User: How does an antibody grip a site where greasy side chains on strands lie beside polar, partly charged loops? My target is a YceI family protein from Betaproteobacteria, and my binder is an Fv, numbered sequentially along each chain.

Target: MQLKTKATVLGARHFNDVVDGTKHDFTKIHVVMPVSTNSGAEVGFNTQTINFGTAAEFEKLKNLPFPVEAELDIELTTKGMVCHGFKHIGKAELKVAA

Starting design: VH: EVQLVQSGAEVKKPGSSVKVSCKASGYNFNSGSISWVRQAPGQGLEWMGEIIPIFDHIYYAQKFQGRVTITADESTSTAYMELSSLRSEDTAVYYCARLDFELMAFAYWGQGTLVTVSS VL: NFMLTQPHSVSESPGKTVTISCTRSSGSIEDDGVQWYQQRPGSAPTTVIYRDDERPSGVPDRFSGSIDSSSNSASLTISGLKTEDEADYYCQSLDSSQSSRVFGGGTKLTVL

Predicted structure:
């Protein structure tokens, strides 16, 4: 299931190693997710972690002036969300919901 | 505890519309999506559409395109499904289901809302 | 557009093993994945398998899932059958081309 959206991205991380006999090779981006205040269980911001290719893709992101606004091409798969495209739009400003 | 509580059963005439609500509690409304799935009497599950609140994005099954409207109110953690131009074939139990982004599966289901369309 | 075909019904005795198939007519079930739902009479569905073969917390390990890429099919296997397993079972896969979700027709499991 595919979508294109503008989102605020707080940062990214990469990992390329073997853990317990399993190869892991990924980049992840941390997309801002507003918390729901109705429950009273959360305040502030949280993130949705989304896969962005292999660890090599981190090179495209590491020098960006996070937090950034970006246009993301996202696919929802049965195994997780995958970002196929990351277009830096500009700097982002975080505002706490009133 | 995570809960999805739906509005009560409705009886409708052909040609009218129905709007079913699905109030979510016990989790962050933005950490998943809400799908709408219906089940006619004695039949299987049929996916109608899905809203992703964090991305303000809505998918509609092709069969229902133009008759279904899915919305969400993040301030009340409530999703809505409205089906217009009702026919007797639309008699079904309508479920909301939360897709958890960690599982990418429907982790929680509402209790269902029976909509009966009869003249 | 594709269909997921399941047997209409299966039955087996308590303590035995049953396998429910889910065959996808086009595209790749391995690439798009499969999930399995249990629906007991009068109840909403619940998830028993996600990501092809993983169990949510609280689902017994006698439930297992698998993919056969060569036949473009998935299987739900229930071992050590109990009377409480009597339910309808649905597979689901994504239609990546239509950005939609497709359920199988469902399988009624009877435990005799």
């Amino acid at each position: 299931m595919q979508l294109k959206t503008k989102a605020t991205v707080l940062g990214a991380r990469h990992f390329n190693d073997v853990v317990d006999g399993t190869k892991h090779d990924f980049t992840k981006i941390h997309v801002v997710m507003p918390v729901s205040t109705n429950s009273g269980a959360e305040v502030g911001f949280n993130t949705q972690t989304i896969n962005f290719g292999t660890a090599a893709e981190f090179e495209k992101l590491k020098n960006l002036p996070f937090p950034v606004e970006a246009e993301l091409d996202i696919e929802l798969t049965t195994k997780g969300m995958v970002c196929h495209g990351f277009k830096h739009i500009g700097k982002a400003e975080l505002k706490v919901a009133a | 505890e995570v809960q999805l509580v739906q509005s009560g059963a409705e009886v409708k005439k052909p040609g009218s519309s129905v709007k079913v609500s699905c109030k979510a509690s016990g989790y962050n409304f933005n950490s998943g999506s809400i799908s709408w799935v219906r089940q006619a009497p004695g039949q299987g599950l049929e996916w109608m559409g899905e809203i992703i609140p964090i991305f303000d994005h809505i998918y509609y099954a092709q069969k229902f395109q133009g008759r279904v409207t899915i919305t969400a109110d993040e301030s009340t953690s409530t999703a809505y499904m409205e089906l217009s131009s009702l026919r007797s074939e639309d008699t079904a139990v309508y479920y909301c289901a939360r897709l958890d982004f960690e599982l990418m599966a429907f982790a929680y289901w509402g209790q269902g809302t029976l909509v009966t369309v009869s003249s | 557009n594709f269909m997921l075909t399941q047997p209409h019904s299966v039955s087996e005795s308590p303590g035995k093993t049953v396998t429910i198939s889910c065959t996808r007519s086009s595209g790749s079930i391995e690439d798009d994945g499969v999930q399995w739902y249990q629906q007991r009479p009068g109840s909403a569905p619940t998830t028993v398998i996600y990501r092809d073969d993983e169990r949510p917390s609280g689902v017994p390990d006698r439930f297992s899932g698998s993919i056969d890429s060569s036949s473009n099919s998935a299987s739900l296997t229930i071992s050590g059958l109990k009377t409480e397993d009597e339910a309808d079972y649905y597979c689901q896969s994504l239609d990546s081309s239509q950005s939609s979700r497709v359920f199988g027709g469902g399988t009624k499991l009877t435990v005799l």

Reply: It has to cover nonpolar surface without stranding polar groups away from water or hydrogen-bond partners. All structures and binding outcomes here are computed, not measured.

User: Would VL D52→L strengthen the grip on the target?

Reply: No, predicted binding stays roughly where it is. Neither side chain at this CDR-L2 position makes steady contact with the target, so the starting design stays.

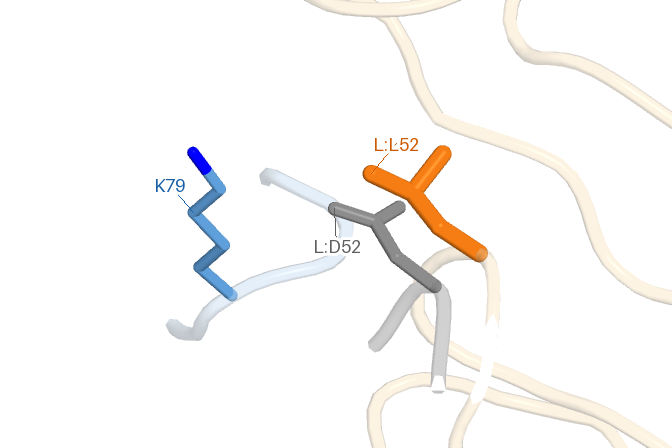
VL D52→L near target K79, with the old side chain gray, the new one orange and the target blue. Here and below, any dashes link polar atoms that lie close in one sampled model; a bond that most other predictions lack is treated as absent in the text.

User: Tell me what VH M104→L with VL S99→V does to affinity.

Reply: The pair lowers predicted affinity sharply. VH M104 in CDR-H3 rests against target L76, T78 and G80, while VL S99 in CDR-L3 touches target M1 and hydrogen-bonds to the backbone of target Q2. The variant cannot be placed reliably on the target, so its contacts are unknown, and neither mutation can be blamed alone.

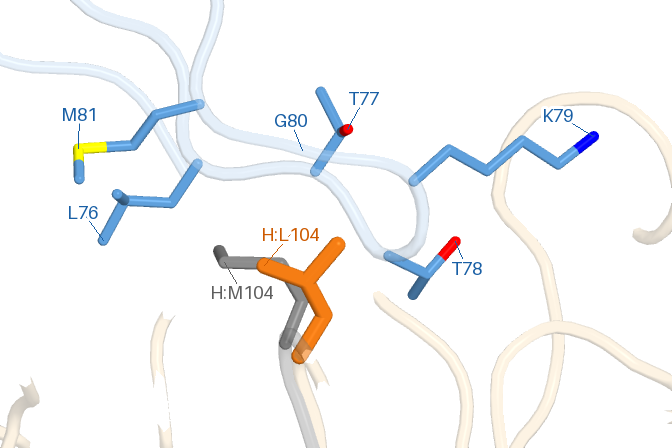
VH M104→L beside target residues L76 through M81.

User: I'm deciding whether to order VH H57→R. Does it bind better or worse than the best design so far?

Reply: Worse; modelled binding drops. This CDR-H2 position touches target L3 either way, but VH N28, S31 and I52 lose their packing against target V35, M33 and L76, respectively. The long, charged arginine may unsettle the surrounding fit.

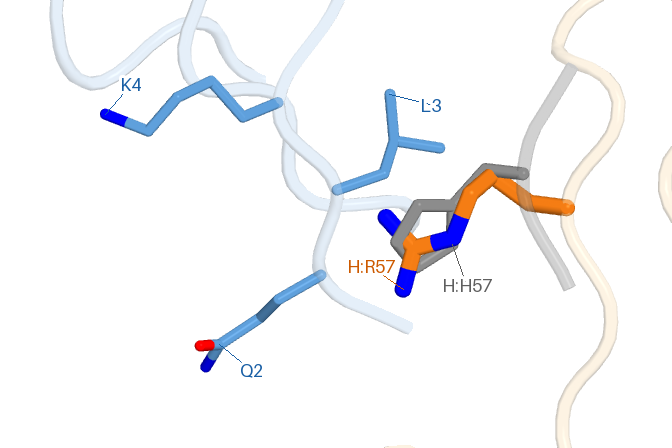
VH H57→R beside target Q2, L3 and K4.

User: If VH H57→F were built, would it beat the best design so far?

Reply: Probably not; they are predicted to be about even. Phenylalanine keeps the contact with target L3, though VH F55 loses target M81. Either flat ring seems acceptable here, and histidine stays.

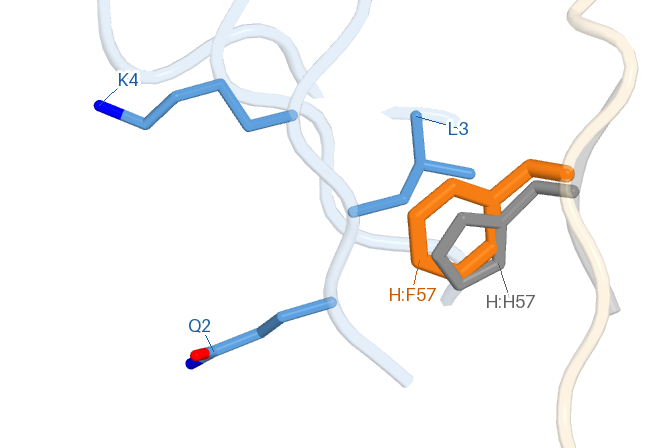
VH H57→F beside target Q2, L3 and K4.

User: I need a binder at least as good as the best design so far. Does VH M104→H clear that bar?

Reply: No, it is predicted to fall short. Methionine lies across target L76, T78 and G80, whereas histidine only grazes G80. A flexible, nonpolar chain probably follows this surface better than a polar ring.

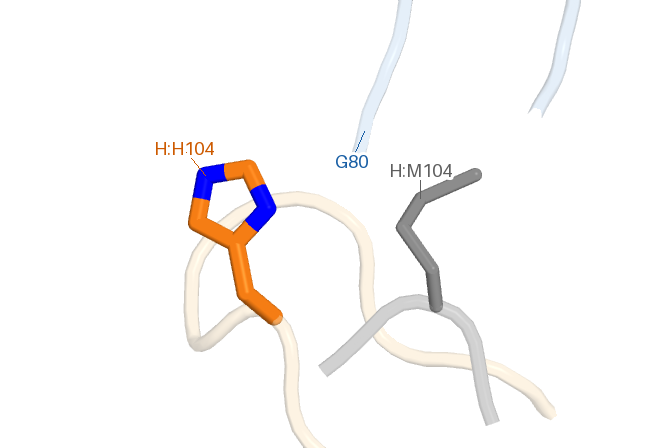
VH M104→H near target G80, with the old binder laid onto the new pose.

User: Would VH Y59→F with VL S99→N strengthen the grip?

Reply: Yes, predicted binding strengthens, and both mutations carry forward. In CDR-H2, VH F59 still covers target M1, Q2 and L3, giving up tyrosine's hydrogen bond to the Q2 backbone. VL N99, like serine, touches target M1 and bonds to that same backbone. These contacts don't explain the gain, and the trial cannot separate the two mutations.

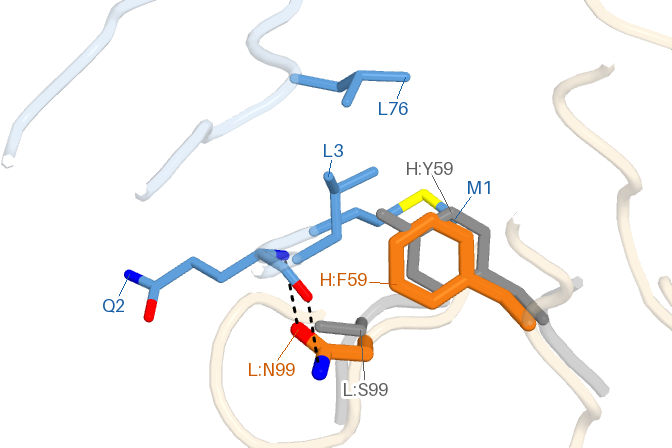
VH Y59→F and VL S99→N with target M1, Q2, L3 and L76.

User: What does VH F55→A do to affinity?

Reply: It lowers predicted affinity. This CDR-H2 ring nestles among target L3, T5, I74 and M81, and its backbone hydrogen-bonds to T5. Alanine loses that bond and only brushes L3 and T5, probably leaving a largely hydrophobic patch unfilled.

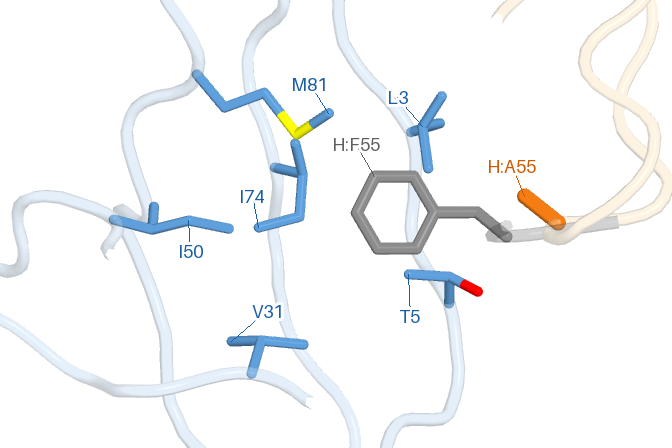
VH F55→A among target L3, T5, V31, I50, I74 and M81.

User: Before I order VH F59→L, does it bind better or worse than the best design so far?

Reply: Worse; computed binding drops. Leucine keeps target M1 but loses Q2 and L3, and VH I52 loses target L76. Being hydrophobic seems insufficient without the ring's reach.

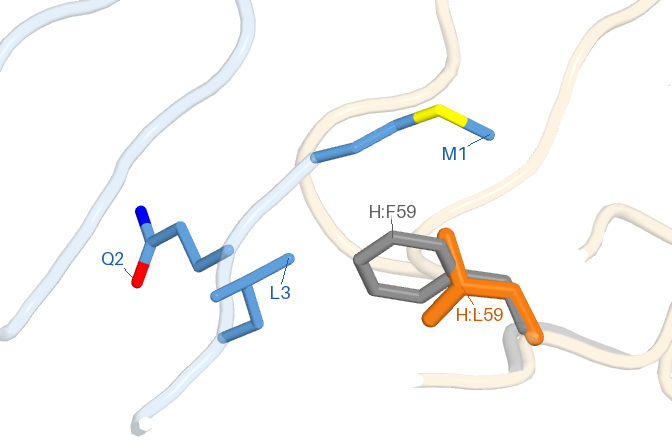
VH F59→L beside target M1, Q2 and L3.

User: Assuming VH S31→D were built, would it beat the best design so far?

Reply: Probably not; the predictions put them about level, so serine stays. Both residues touch target M33 from CDR-H1. Aspartate brings a negative charge near target E42, and VH N28 loses its hydrogen bond to the target P34 backbone, with no clear net cost.

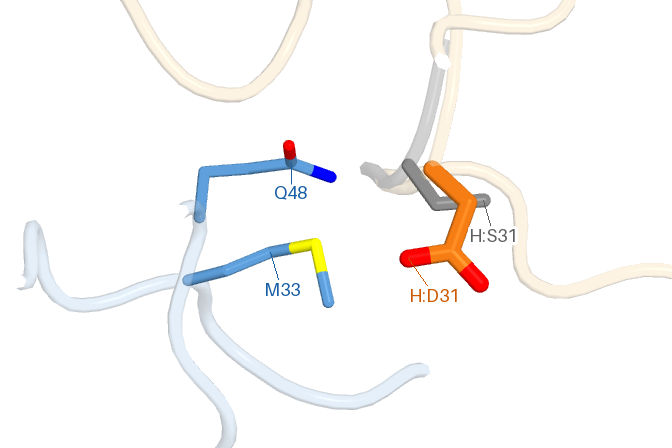
VH S31→D beside target M33 and Q48.

User: Does VH S33→G at least match the best design so far?

Reply: Yes, it is predicted to surpass it, and it carries forward. Neither residue at this CDR-H1 position steadily touches the target, but VH F55 now reaches target I50 and VH F59 reaches target L76. Removing the side chain may let those rings settle closer.

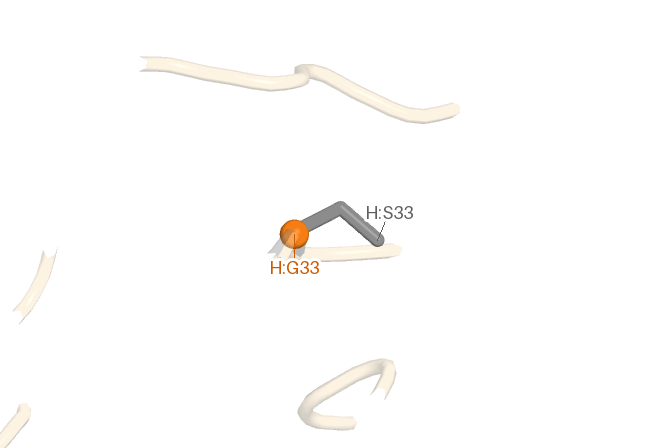
VH S33→G, with no target residue close enough to be drawn.

User: Would VH N30→F tighten the binder's hold?

Reply: Yes, modelled binding strengthens, making this the best design so far. Phenylalanine in CDR-H1 keeps asparagine's contacts with target M33 and P34 but gives up its hydrogen bond to the P34 backbone. The VH N28 side chain and VH F29 backbone gain hydrogen bonds to target S36, while VH S77 loses one there and VH F101 loses target Q48. A broad ring plausibly suits the nonpolar methionine and proline, and may help position its own loop.

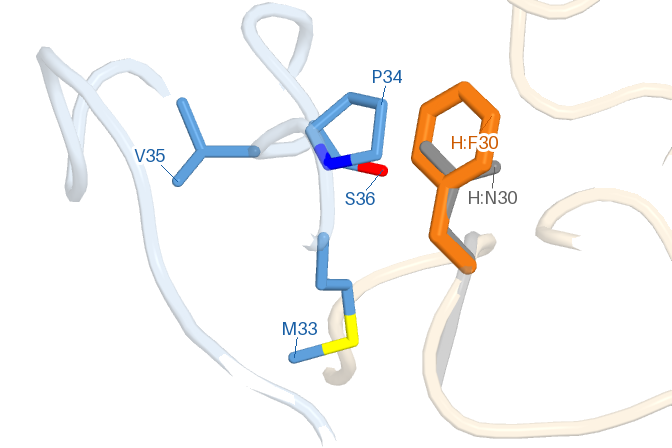
VH N30→F beside target M33, P34, V35 and S36.

User: Tell me how VL G33→R affects affinity.

Reply: It lowers computed affinity. Glycine in CDR-L1 hardly reaches target T78, whereas arginine lies against T78 and K79 and adds a backbone hydrogen bond to T78. However, it puts a positive charge beside target K79, and VL R51 loses its contact with that lysine. Repulsion and contacts lost elsewhere may outweigh the added packing.

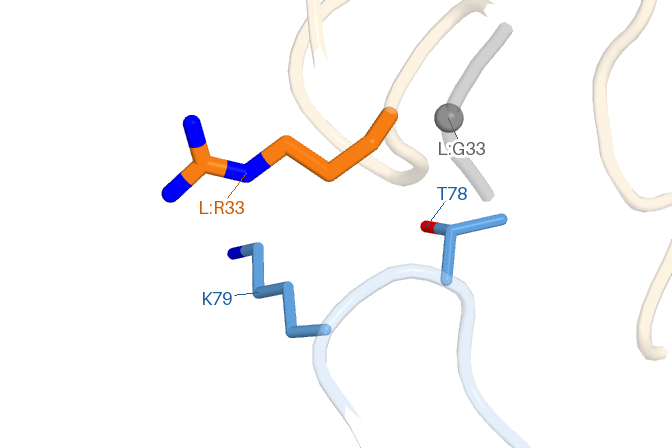
VL G33→R beside target T78 and K79.

User: I'm considering ordering VH F30→V with VL D32→Q. Is it better or worse than the best design so far?

Reply: Worse; predicted binding drops. VH V30 keeps target P34 but loses M33, and the hydrogen bonds from VH N28 and F29 to target S36 disappear. VL position 32, in CDR-L1, only skims target T78 either way. That points toward the valine, though this trial doesn't isolate it.

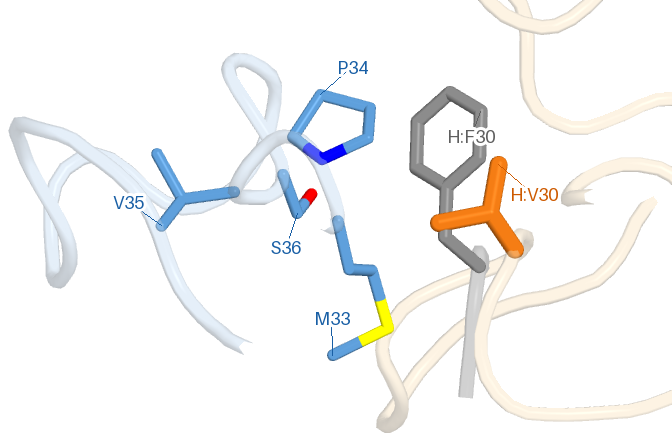
VH F30→V beside target M33, P34, V35 and S36.

User: If VH F30→S were built, would it outdo the best design so far?

Reply: Probably not; it is expected to fall short. Serine still touches target M33 and P34, yet the same hydrogen bonds to target S36 vanish. This supports the idea that the bulky ring holds its neighbours in a favorable position.

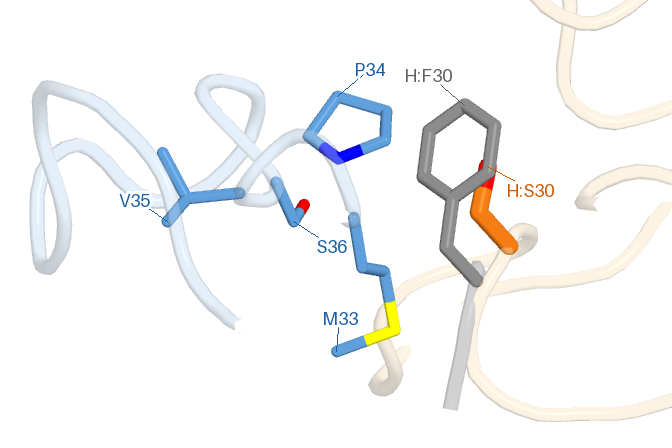
VH F30→S beside target M33, P34, V35 and S36.

User: I need to at least equal the best design so far. Does VH F55→K clear that bar?

Reply: No, it falls far short in the predictions. Phenylalanine contacts target L3, T5, I50, I74 and M81, while lysine merely grazes T5 and K6 and loses the backbone hydrogen bond. Burying a charge in that greasy patch is probably too costly.

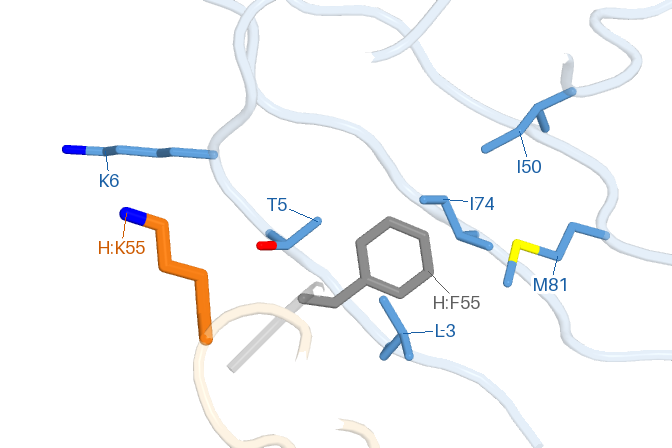
VH F55→K among target L3, T5, K6, I50, I74 and M81.

User: Would VH F55→I strengthen the grip?

Reply: No, it greatly weakens the predicted grip. Isoleucine keeps target L3 and T5, including the backbone hydrogen bond, but loses I50, I74 and M81. VH N28 also loses its bonds to target S36. The shorter, branched chain apparently cannot reach as far into the patch as the ring.

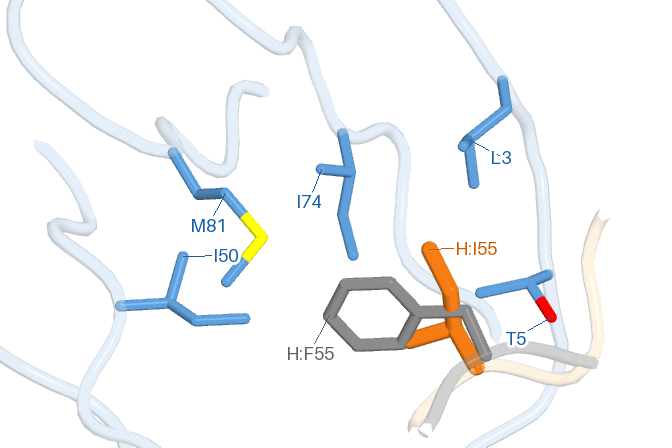
VH F55→I among target L3, T5, I50, I74 and M81.

User: What does VH F59→N do to affinity?

Reply: It lowers modelled affinity. The ring spans target M1, Q2, L3 and L76, while asparagine scarcely meets M1. New contacts from VH E50 to target M1 and from the VL D32 backbone to target T78 don't compensate. As with leucine, losing the broad aromatic face is the likely cost.

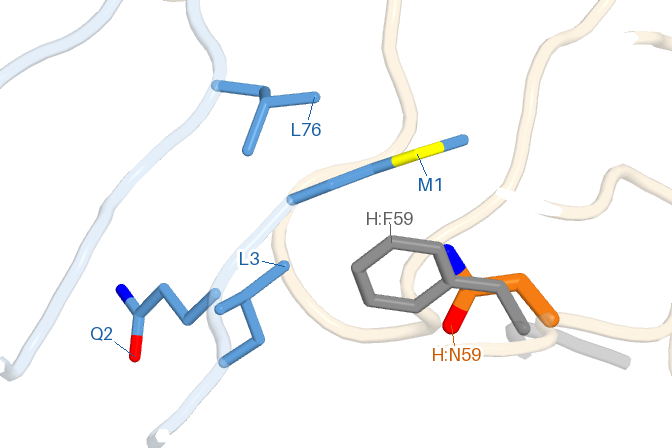
VH F59→N beside target M1, Q2, L3 and L76.

User: Which design comes out best overall?

Reply: The one carrying VH N30→F, VH S33→G, VH Y59→F and VL S99→N. It is predicted to bind far better than the start, and its interface is modelled with confidence.

Final design: VH: EVQLVQSGAEVKKPGSSVKVSCKASGYNFFSGGISWVRQAPGQGLEWMGEIIPIFDHIFYAQKFQGRVTITADESTSTAYMELSSLRSEDTAVYYCARLDFELMAFAYWGQGTLVTVSS VL: NFMLTQPHSVSESPGKTVTISCTRSSGSIEDDGVQWYQQRPGSAPTTVIYRDDERPSGVPDRFSGSIDSSSNSASLTISGLKTEDEADYYCQSLDSSQNSRVFGGGTKLTVL

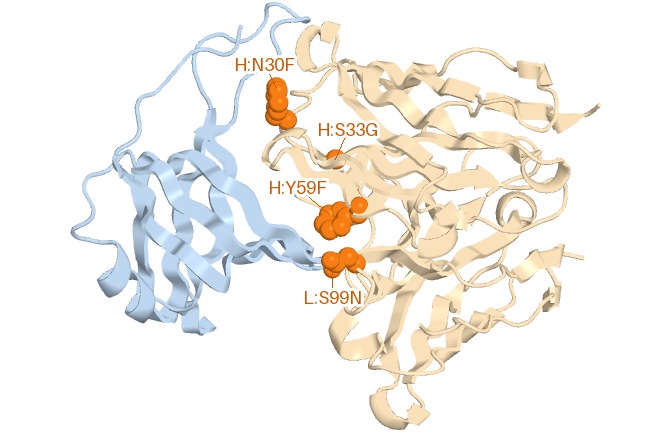
The whole final complex, with the target pale blue, the binder pale orange and side chains that differ from the start as orange spheres.

User: What does this target want from a binder?

Reply: The predictions favor aromatic rings on its nonpolar patches: VH F55 against target L3, I50, I74 and M81, VH F59 across target M1 to L3 and L76, and VH F30 on target M33 and P34. They also favor flexible methionine at VH 104 and glycine at VH 33, while VH 57 accepts histidine or phenylalanine. Around this packing, small polar side chains supply hydrogen bonds, from VH N28 to target P34 and S36 and from VL N99 to the target Q2 backbone.

The predictions argue against replacing the three rings with smaller or charged side chains, especially at VH 55, where even hydrophobic isoleucine fares badly. They also disfavor histidine at VH 104, arginine at VH 57, and arginine at VL 33 beside target K79.